A phenylalanine sits among isoleucines and a leucine on a helix of the target, a DUF1659 domain-containing protein from Lactobacillaceae. This hydrophobic patch and a neighbouring loop form the site for an antibody Fv. Every structure and binding effect described here is computed by a model, not measured.

Target sequence: MAVKAEWKKTGIYLEHDLGDGKIRRRTFNGVNADATAEKIATFADIIGKLTGENVLGIKVTRTEEVSSISE

Starting design: VH: QVQLVQSGAEVKKPGSSVKVSCKASGYTFSEYLTEWVRQAPGQGLEWMGIIFPAINVADYNQRFKGRVTITADESTSTAYMELSSLRSEDTAVYYCARNEDPRLLIPELWGQGTLVTVSS VL: DIVMTQTPLSLSVTPGQPASISCRSSQSLLRSNGKTYLHWYLQKPGQSPQLLIYEVSNRASGVPDRFSGSGSGTDFTLKISRVEAEDVGVYYCMQNRRLPYTFGQGTKLEIK

This is the structural model for those sequences.
């Protein structure tokens, strides 16, 4: 039995410090399958500069579909 | 040698979509942000959105309410802007631009512009 | 959105004379890092915009020293000490303090 895993999507969740204990969350979908942690961290830094809201945390989700190949 | 070259002018009917390309040369495309700005005839400049090509992630001016899609292809060093559900007020010159400093994010290198005319 | 308001919208200047363009923002463009996110562009006839001044007062590469910028908070000024024929075009202020980036409506400079 052969097994195949297909990447389906990658998402990024950012948490931003607004000051005074307040947090804003941003979600980015459609991230490249080959995006490295280094590139994602660079992106988060850029978003922090674009918004003026320092990034406290970065979370990445990766979805794959697993199937069997009978042939 | 550092330049952005855009696709040619297009004439479109209302309700259709347009996809403008922006090919980068003379620099490492994935190290910079690429932005899109438009200018209606006789009007000022309007920022549409920005893409980080290294991971193909974009952010948009909410004014376009999901009608705009910005993508990039690292292998061809090309950014794309697609605007759907076109209206006559979308008639404009569309520019791509790159920031000089990845940390400062000031658009400095501009493409030549692409005229999109929407008429019935 | 931060609204950027320019005055005047049109300016006609004799060559060799000074010119001054004002830009007002609806919110402060100052961030906590001490920088002010206000920039000036020139669009010459038939050309793409070009950066003149960044962060209020810094001239971009190749911009002549007859161009200067000043201001703080919400009020900014671009000055041209002696206008030359090559200075004709539309001048825009722009802010990148907050998304979306916004531009002023433009000031058309003409030679009379």
């Amino acid at each position: 039995m052969a097994v195949k895993a297909e990447w389906k999507k990658t998402g990024i969740y950012l948490e931003h410090d607004l000051g005074d204990g307040k947090i804003r969350r941003r979600t980015f979908n459609g991230v490249n399958a080959d995006a490295t942690a280094e590139k994602i961290a660079t992106f988060a830094d850029i978003i922090g500069k674009l918004t003026g809201e320092n990034v406290l945390g970065i979370k990445v989700t990766r979805t794959e579909e697993v199937s069997s190949i009978s042939e | 040698q550092v330049q952005l070259v855009q696709s040619g002018a297009e004439v479109k009917k209302p309700g259709s979509s347009v996809k403008v390309s922006c090919k980068a040369s003379g620099y490492t495309f994935s190290e910079y942000l690429t932005e899109w700005v438009r200018q209606a005839p006789g009007q000022g400049l309007e920022w549409m959105g920005i893409i980080f090509p290294a991971i193909n992630v974009a952010d948009y001016n909410q004014r376009f309410k999901g009608r705009v899609t910005i993508t990039a292809d690292e292998s061809t060093s090309t950014a794309y802007m697609e605007l759907s559900s076109l209206r006559s007020e979308d008639t404009a010159v569309y520019y791509c631009a790159r920031n000089e400093d990845p940390r400062l994010l000031i658009p400095e290198l501009w493409g030549q512009g692409t005229l999109v005319t929407v008429s019935s | 959105d931060i609204v950027m308001t320019q005055t005047p919208l049109s300016l006609s200047v004799t060559p060799g004379q000074p010119a001054s363009i004002s830009c007002r923002s609806s919110q402060s463009l100052l961030r906590s890092n001490g920088k002010t996110y206000l920039h000036w562009y020139l669009q010459k006839p038939g050309q793409s915009p070009q950066l003149l001044i960044y962060e209020v007062s810094n001239r971009a590469s190749g911009v002549p020293d007859r161009f200067s910028g000043s201001g703080s908070g919400t009020d900014f000024t671009l000055k041209i000490s002696r206008v030359e024929a090559e200075d004709v075009g539309v001048y825009y202020c722009m802010q990148n303090r907050r998304l979306p980036y916004t531009f002023g409506q433009g000031t058309k400079l003409e030679i009379k």

Numbering is sequential along each chain, and residues not marked VH or VL belong to the target. Initially, VH F52, VH I55 and VH V57 surround that phenylalanine, F43. Further along the helix, VH L33 meets I46, VH I50 and VH L105 meet L50, and VL R31 hydrogen-bonds to the backbone of K49 and L50.

## Variant 1: VL N96R and VL R97Q

VL N96 grazes L50, and VL R97 grazes T51. When they become arginine and glutamine, predicted affinity falls. The model finds no reliable pose, so contacts cannot explain the loss.

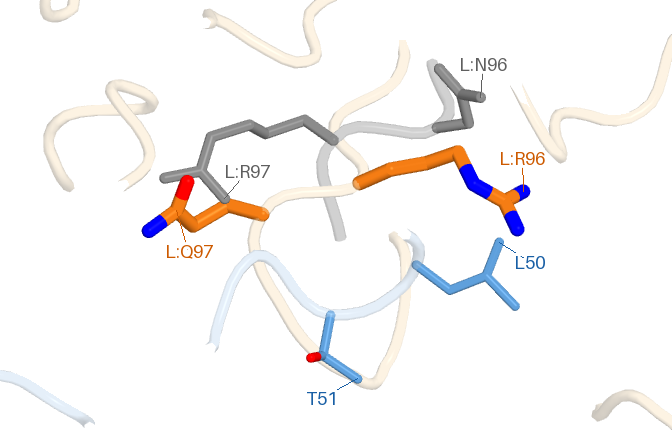
VL N96R and VL R97Q near L50 and T51, with old side chains gray, new ones orange and target residues blue. Dashes in these pictures mark polar contacts in a single prediction; the text counts only contacts that most of the models share.

## Variant 2: VH N56S and VH V57F

VH N56 lightly touches G30 and N32, while VH V57 rests against F28, V31 and F43. Shortening the first and enlarging the second is predicted to impair binding. The pose is uncertain, but a phenyl ring may be too bulky for the valine's space.

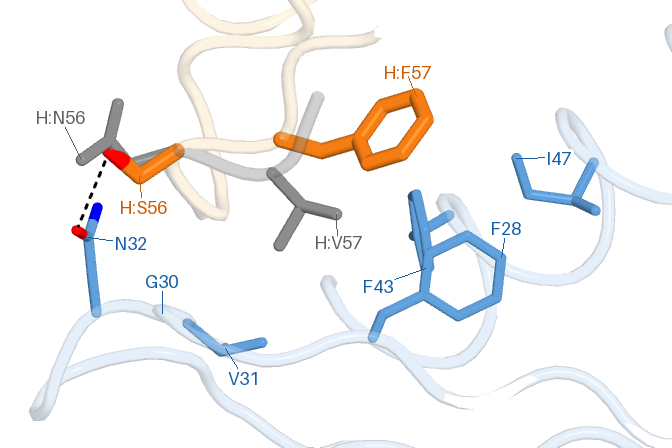
VH V57F and VH N56S with F28, G30, V31, N32 and F43.

## Variant 3: VH F29S and VH R103P

Neither original residue keeps steady contact with the target. Predicted affinity stays about level, and the parent is retained. The replacements also lack steady contacts, although the VH A54 backbone gains a hydrogen bond to N32.

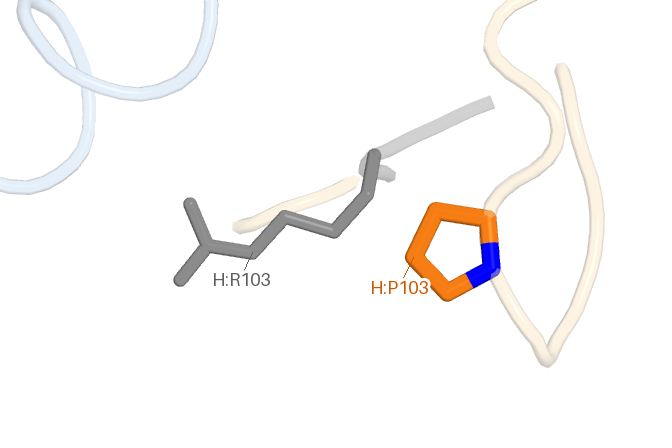
VH R103P, with the old binder laid onto the new pose and no target residue close enough to draw.

## Variant 4: VH P53L and VL N96W

VH P53 just reaches N32, as VL N96 does L50. The modelled interaction hardly changes, and neither mutation is kept. Leucine still only brushes N32, while tryptophan lies against K49 and L50, so added contact need not bring a predicted gain.

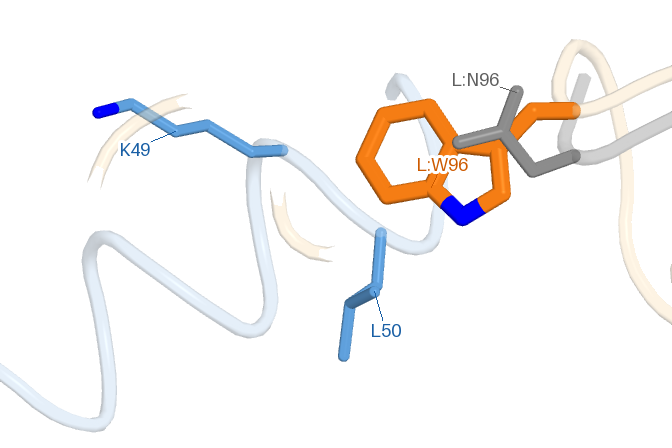
VL N96W beside K49 and L50.

## Variant 5: VH I55M

VH I55 nestles among A35, K39 and F43, and its backbone hydrogen-bonds to that of N32. With methionine, the modelled interaction gets weaker. No dependable pose emerges, but the flexible, unbranched chain probably fills this hollow less well than isoleucine.

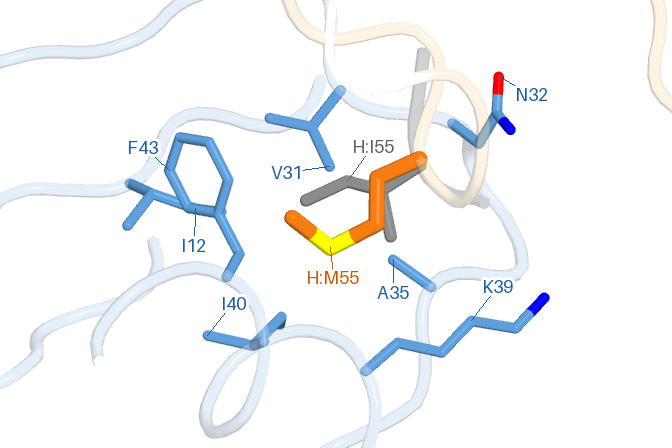
VH I55M among V31, N32, A35, K39, I40 and F43.

## Variant 6: VH A54Y and VH I55E

VH A54 skims N32 and K39, next to VH I55 in its hollow by F43. Predicted affinity falls sharply with tyrosine and glutamate, and the model cannot place the binder with confidence. Burying a charge could be costly, as could crowding the rim with a ring.

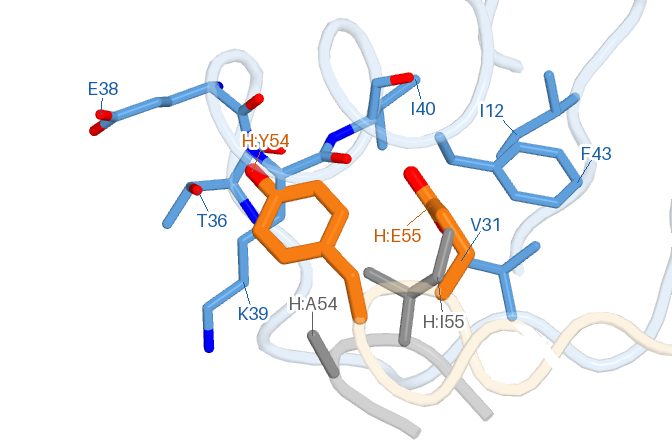
VH I55E and VH A54Y laid onto the parent's pose, near V31, K39, I40 and F43.

## Variant 7: VH V57A

This mutation trims the valine that contacts F28, V31 and F43. Predicted affinity rises, and the variant becomes the parent. Alanine keeps only the F43 contact, but VH I55 now reaches I40 and VH N56 hydrogen-bonds to the G30 backbone. A smaller side chain seems to let the binder's loop settle closer, consistent with the loss in variant 2.

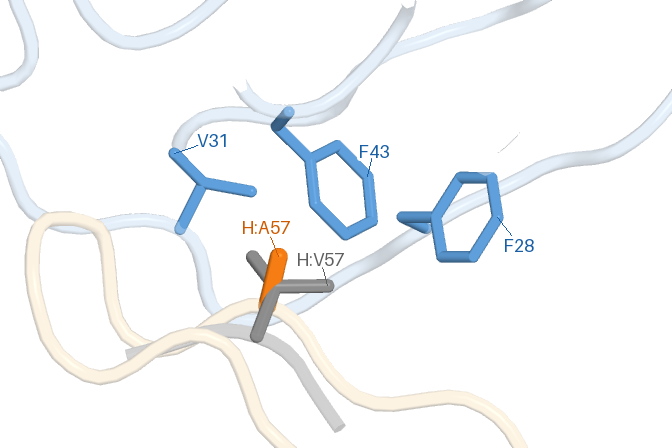
VH V57A beside F28, V31 and F43.

## Variant 8: VH A54W and VH A58L

Both alanines make only glancing contact, VH A54 with N32 and K39, and VH A58 with F28. By the model, the variant is far less likely to bind. Its pose is unresolved. As in variant 6, a large ring at VH position 54 is a suspect, though neither variant isolates it.

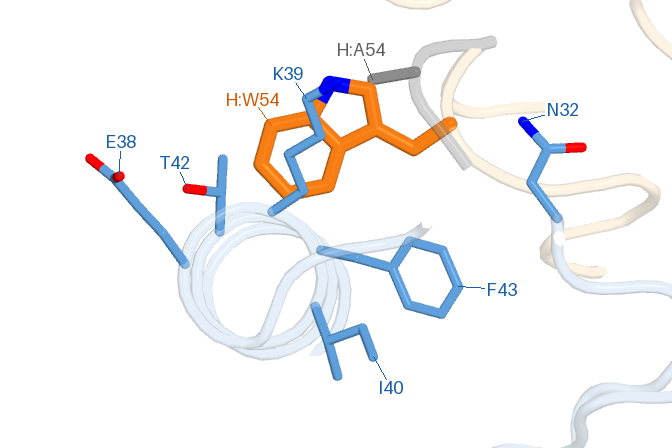
VH A54W laid onto the parent's pose, near N32, K39, T42 and F43.

## Variant 9: VH F52Y and VH I55M

VH F52 lies across T42, F43 and I46, and VH I55 now contacts V31, A35, K39, I40 and F43. The pair of mutations is predicted to weaken binding, with no trustworthy pose. Methionine was unfavorable alone, so this says little about the tyrosine.

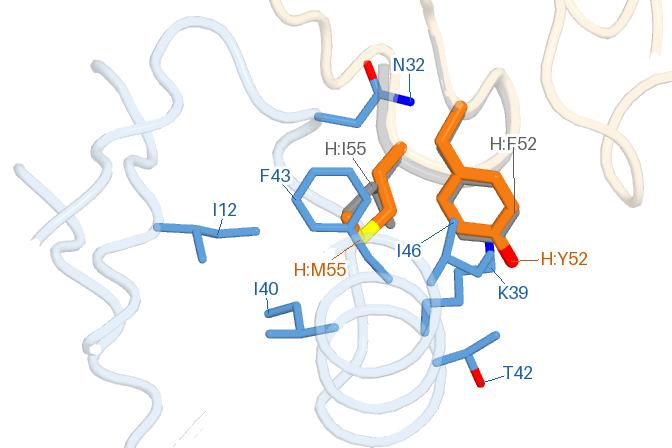
VH I55M and VH F52Y with K39, I40, T42, F43 and I46.

## Variant 10: VH N56T and VL R97T

VH N56 hydrogen-bonds to the G30 backbone, and VL R97 brushes L50 and T51. With threonine at both positions, the modelled interaction gets weaker. VH T56 keeps the bond and adds packing and a backbone hydrogen bond at N32, while VL T97 stays peripheral. These contacts do not account for the decline.

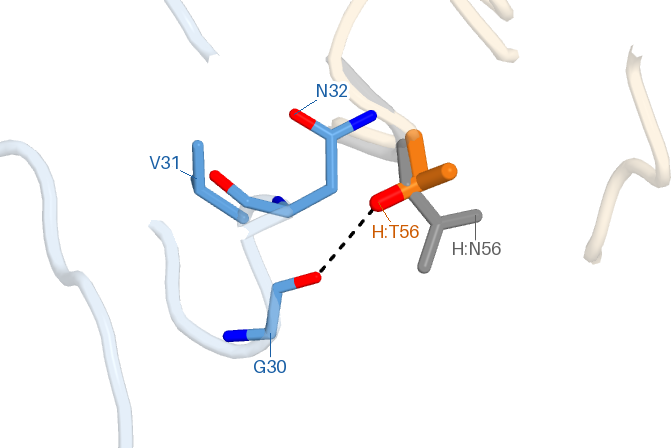
VH N56T beside G30, V31 and N32.

## Variant 11: VH N56G and VH L105I

In the parent, VH N56 bonds to G30 and VH L105 leans on K49 and L50. Predicted affinity falls. Glycine loses the hydrogen bond, and although isoleucine keeps the leucine's partners, VH L33 loses its contact with L50. Either loss could contribute.

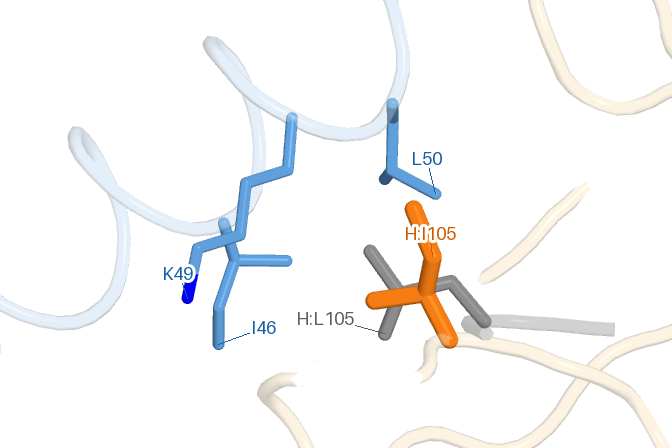
VH L105I with I46, K49 and L50.

## Variant 12: VH I55V and VL L99Y

VH I55 fills the hollow beside F43, and VL L99 rests on L50 and T51. Together, the mutations are predicted to impair binding. The model settles on no clear pose. Valine may underfill the hollow, but its effect cannot be separated from the tyrosine's here.

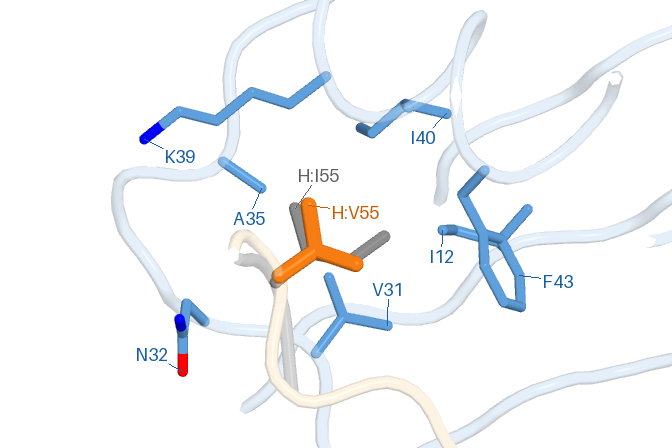
VH I55V among V31, A35, K39, I40 and F43.

## Variant 13: VH F52Y and VH R103S

VH F52 covers T42, F43 and I46, whereas VH R103 has no stable target partner. The modelled interaction gets stronger, and both mutations pass into the parent. Tyrosine keeps the ring's contacts, serine makes no steady ones, and VH I50 regains contact with L50. The helix may sit more snugly, though neither mutation can take sole credit.

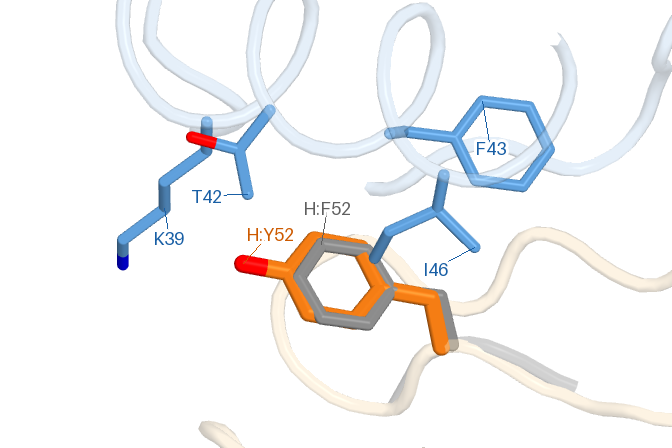
VH F52Y against K39, T42, F43 and I46.

## Variant 14: VH T34I and VL L99Y

VH T34 has no lasting target contact, and VL L99 touches L50 in this parent. The pair is predicted to strengthen binding and is carried forward. VH I34 stays off the interface, while VL Y99 spans L50 and T51. VH D59 gains contact with I47 and VL Y101 hydrogen-bonds to the L50 backbone, as VH Y52 leaves T42. The larger ring may help seat the binder around the helix end, but the isoleucine could also act indirectly.

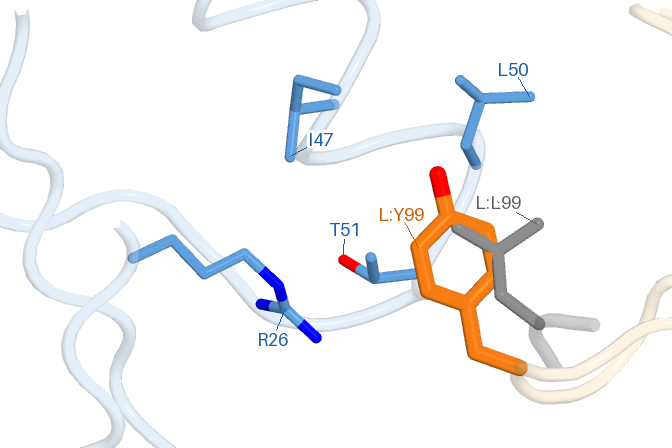
VL L99Y with R26, I47, L50 and T51.

## Variant 15: VL R97Y

VL R97 makes only faint contact with T51. With tyrosine, predicted affinity falls steeply. The ring merely grazes L50 and T51, but VH I50 loses L50, VH D59 loses I47, and VL R31 loses its bond to K49, while VH Y52 regains T42. The arginine may help position the binder despite having little contact of its own.

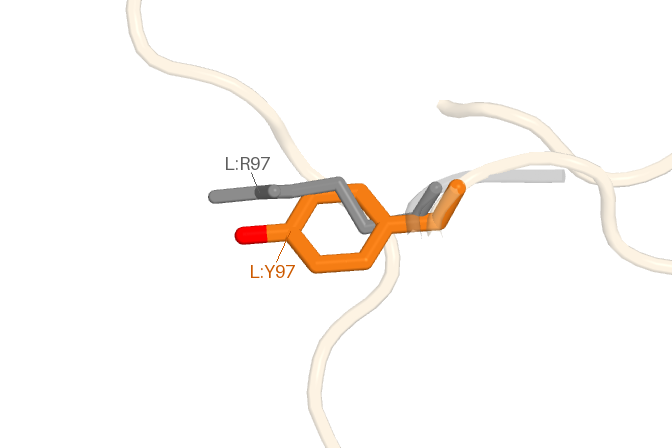
VL R97Y, with no target residue near enough to draw.

## Variant 16: VH Y52F and VL Y99L

These mutations restore the starting residues where VH Y52 contacts F43 and I46 and VL Y99 contacts L50 and T51. The modelled interaction gets much weaker. The replacements keep those partners, and phenylalanine adds T42. However, VH L33 loses L50, VH D59 loses I47, and the bond from VL Y101 to L50 disappears. Since VH S103 and VH I34 remain, at least one tyrosine appears to matter, perhaps by supporting other contacts.

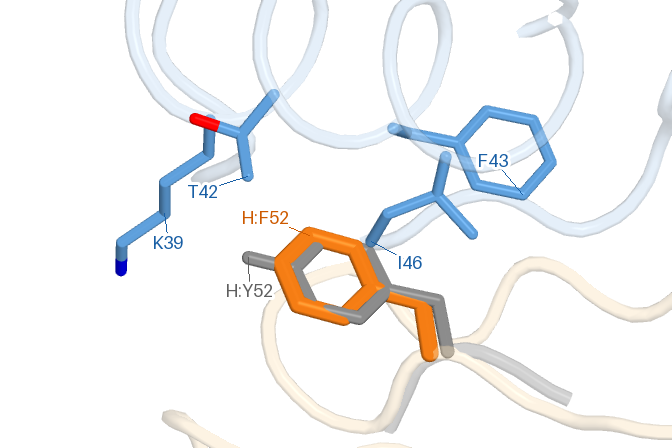
VH Y52F beside K39, T42, F43 and I46.

## The resulting design

Variant 14 is the best overall, carrying VH T34I, VH F52Y, VH V57A, VH R103S and VL L99Y. Its predicted binding is far stronger than the starting design's, with moderate confidence in the modelled interface.

Final sequence: VH: QVQLVQSGAEVKKPGSSVKVSCKASGYTFSEYLIEWVRQAPGQGLEWMGIIYPAINAADYNQRFKGRVTITADESTSTAYMELSSLRSEDTAVYYCARNEDPSLLIPELWGQGTLVTVSS VL: DIVMTQTPLSLSVTPGQPASISCRSSQSLLRSNGKTYLHWYLQKPGQSPQLLIYEVSNRASGVPDRFSGSGSGTDFTLKISRVEAEDVGVYYCMQNRRYPYTFGQGTKLEIK

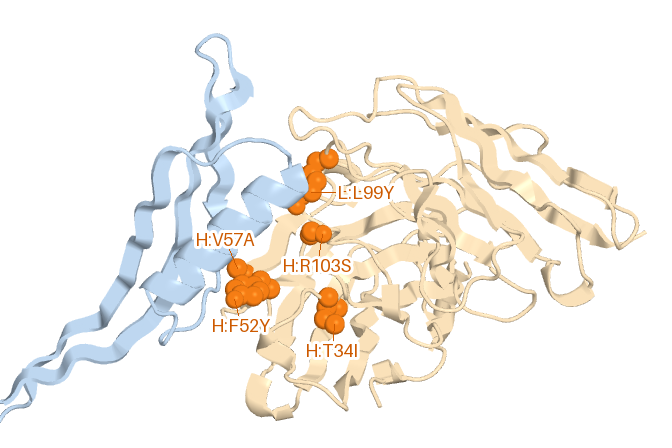
The final complex, with the target pale blue, the binder pale orange and side chains that differ from the start as orange spheres.

The predictions favor closely fitted hydrophobic packing along the helix from F43 to L50, flanked by hydrogen bonds to the target's backbone. Around F43, they favor isoleucine at VH 55, a small alanine at VH 57 and an aromatic ring at VH 52, with VH N56 bonding to G30. Around L50, the preferred design keeps aliphatic side chains at VH 33, VH 50 and VH 105, while VL R31 and VL Y101 bond to the helix end. Tyrosines at VH 52 and VL 99 are favored as a pair.

The predictions argue against methionine at VH 55 and tyrosine at VL 97. Less certainly, because the evidence comes from paired mutations, they also disfavor a charged or shorter side chain at VH 55 and bulky rings at VH 54 or VH 57.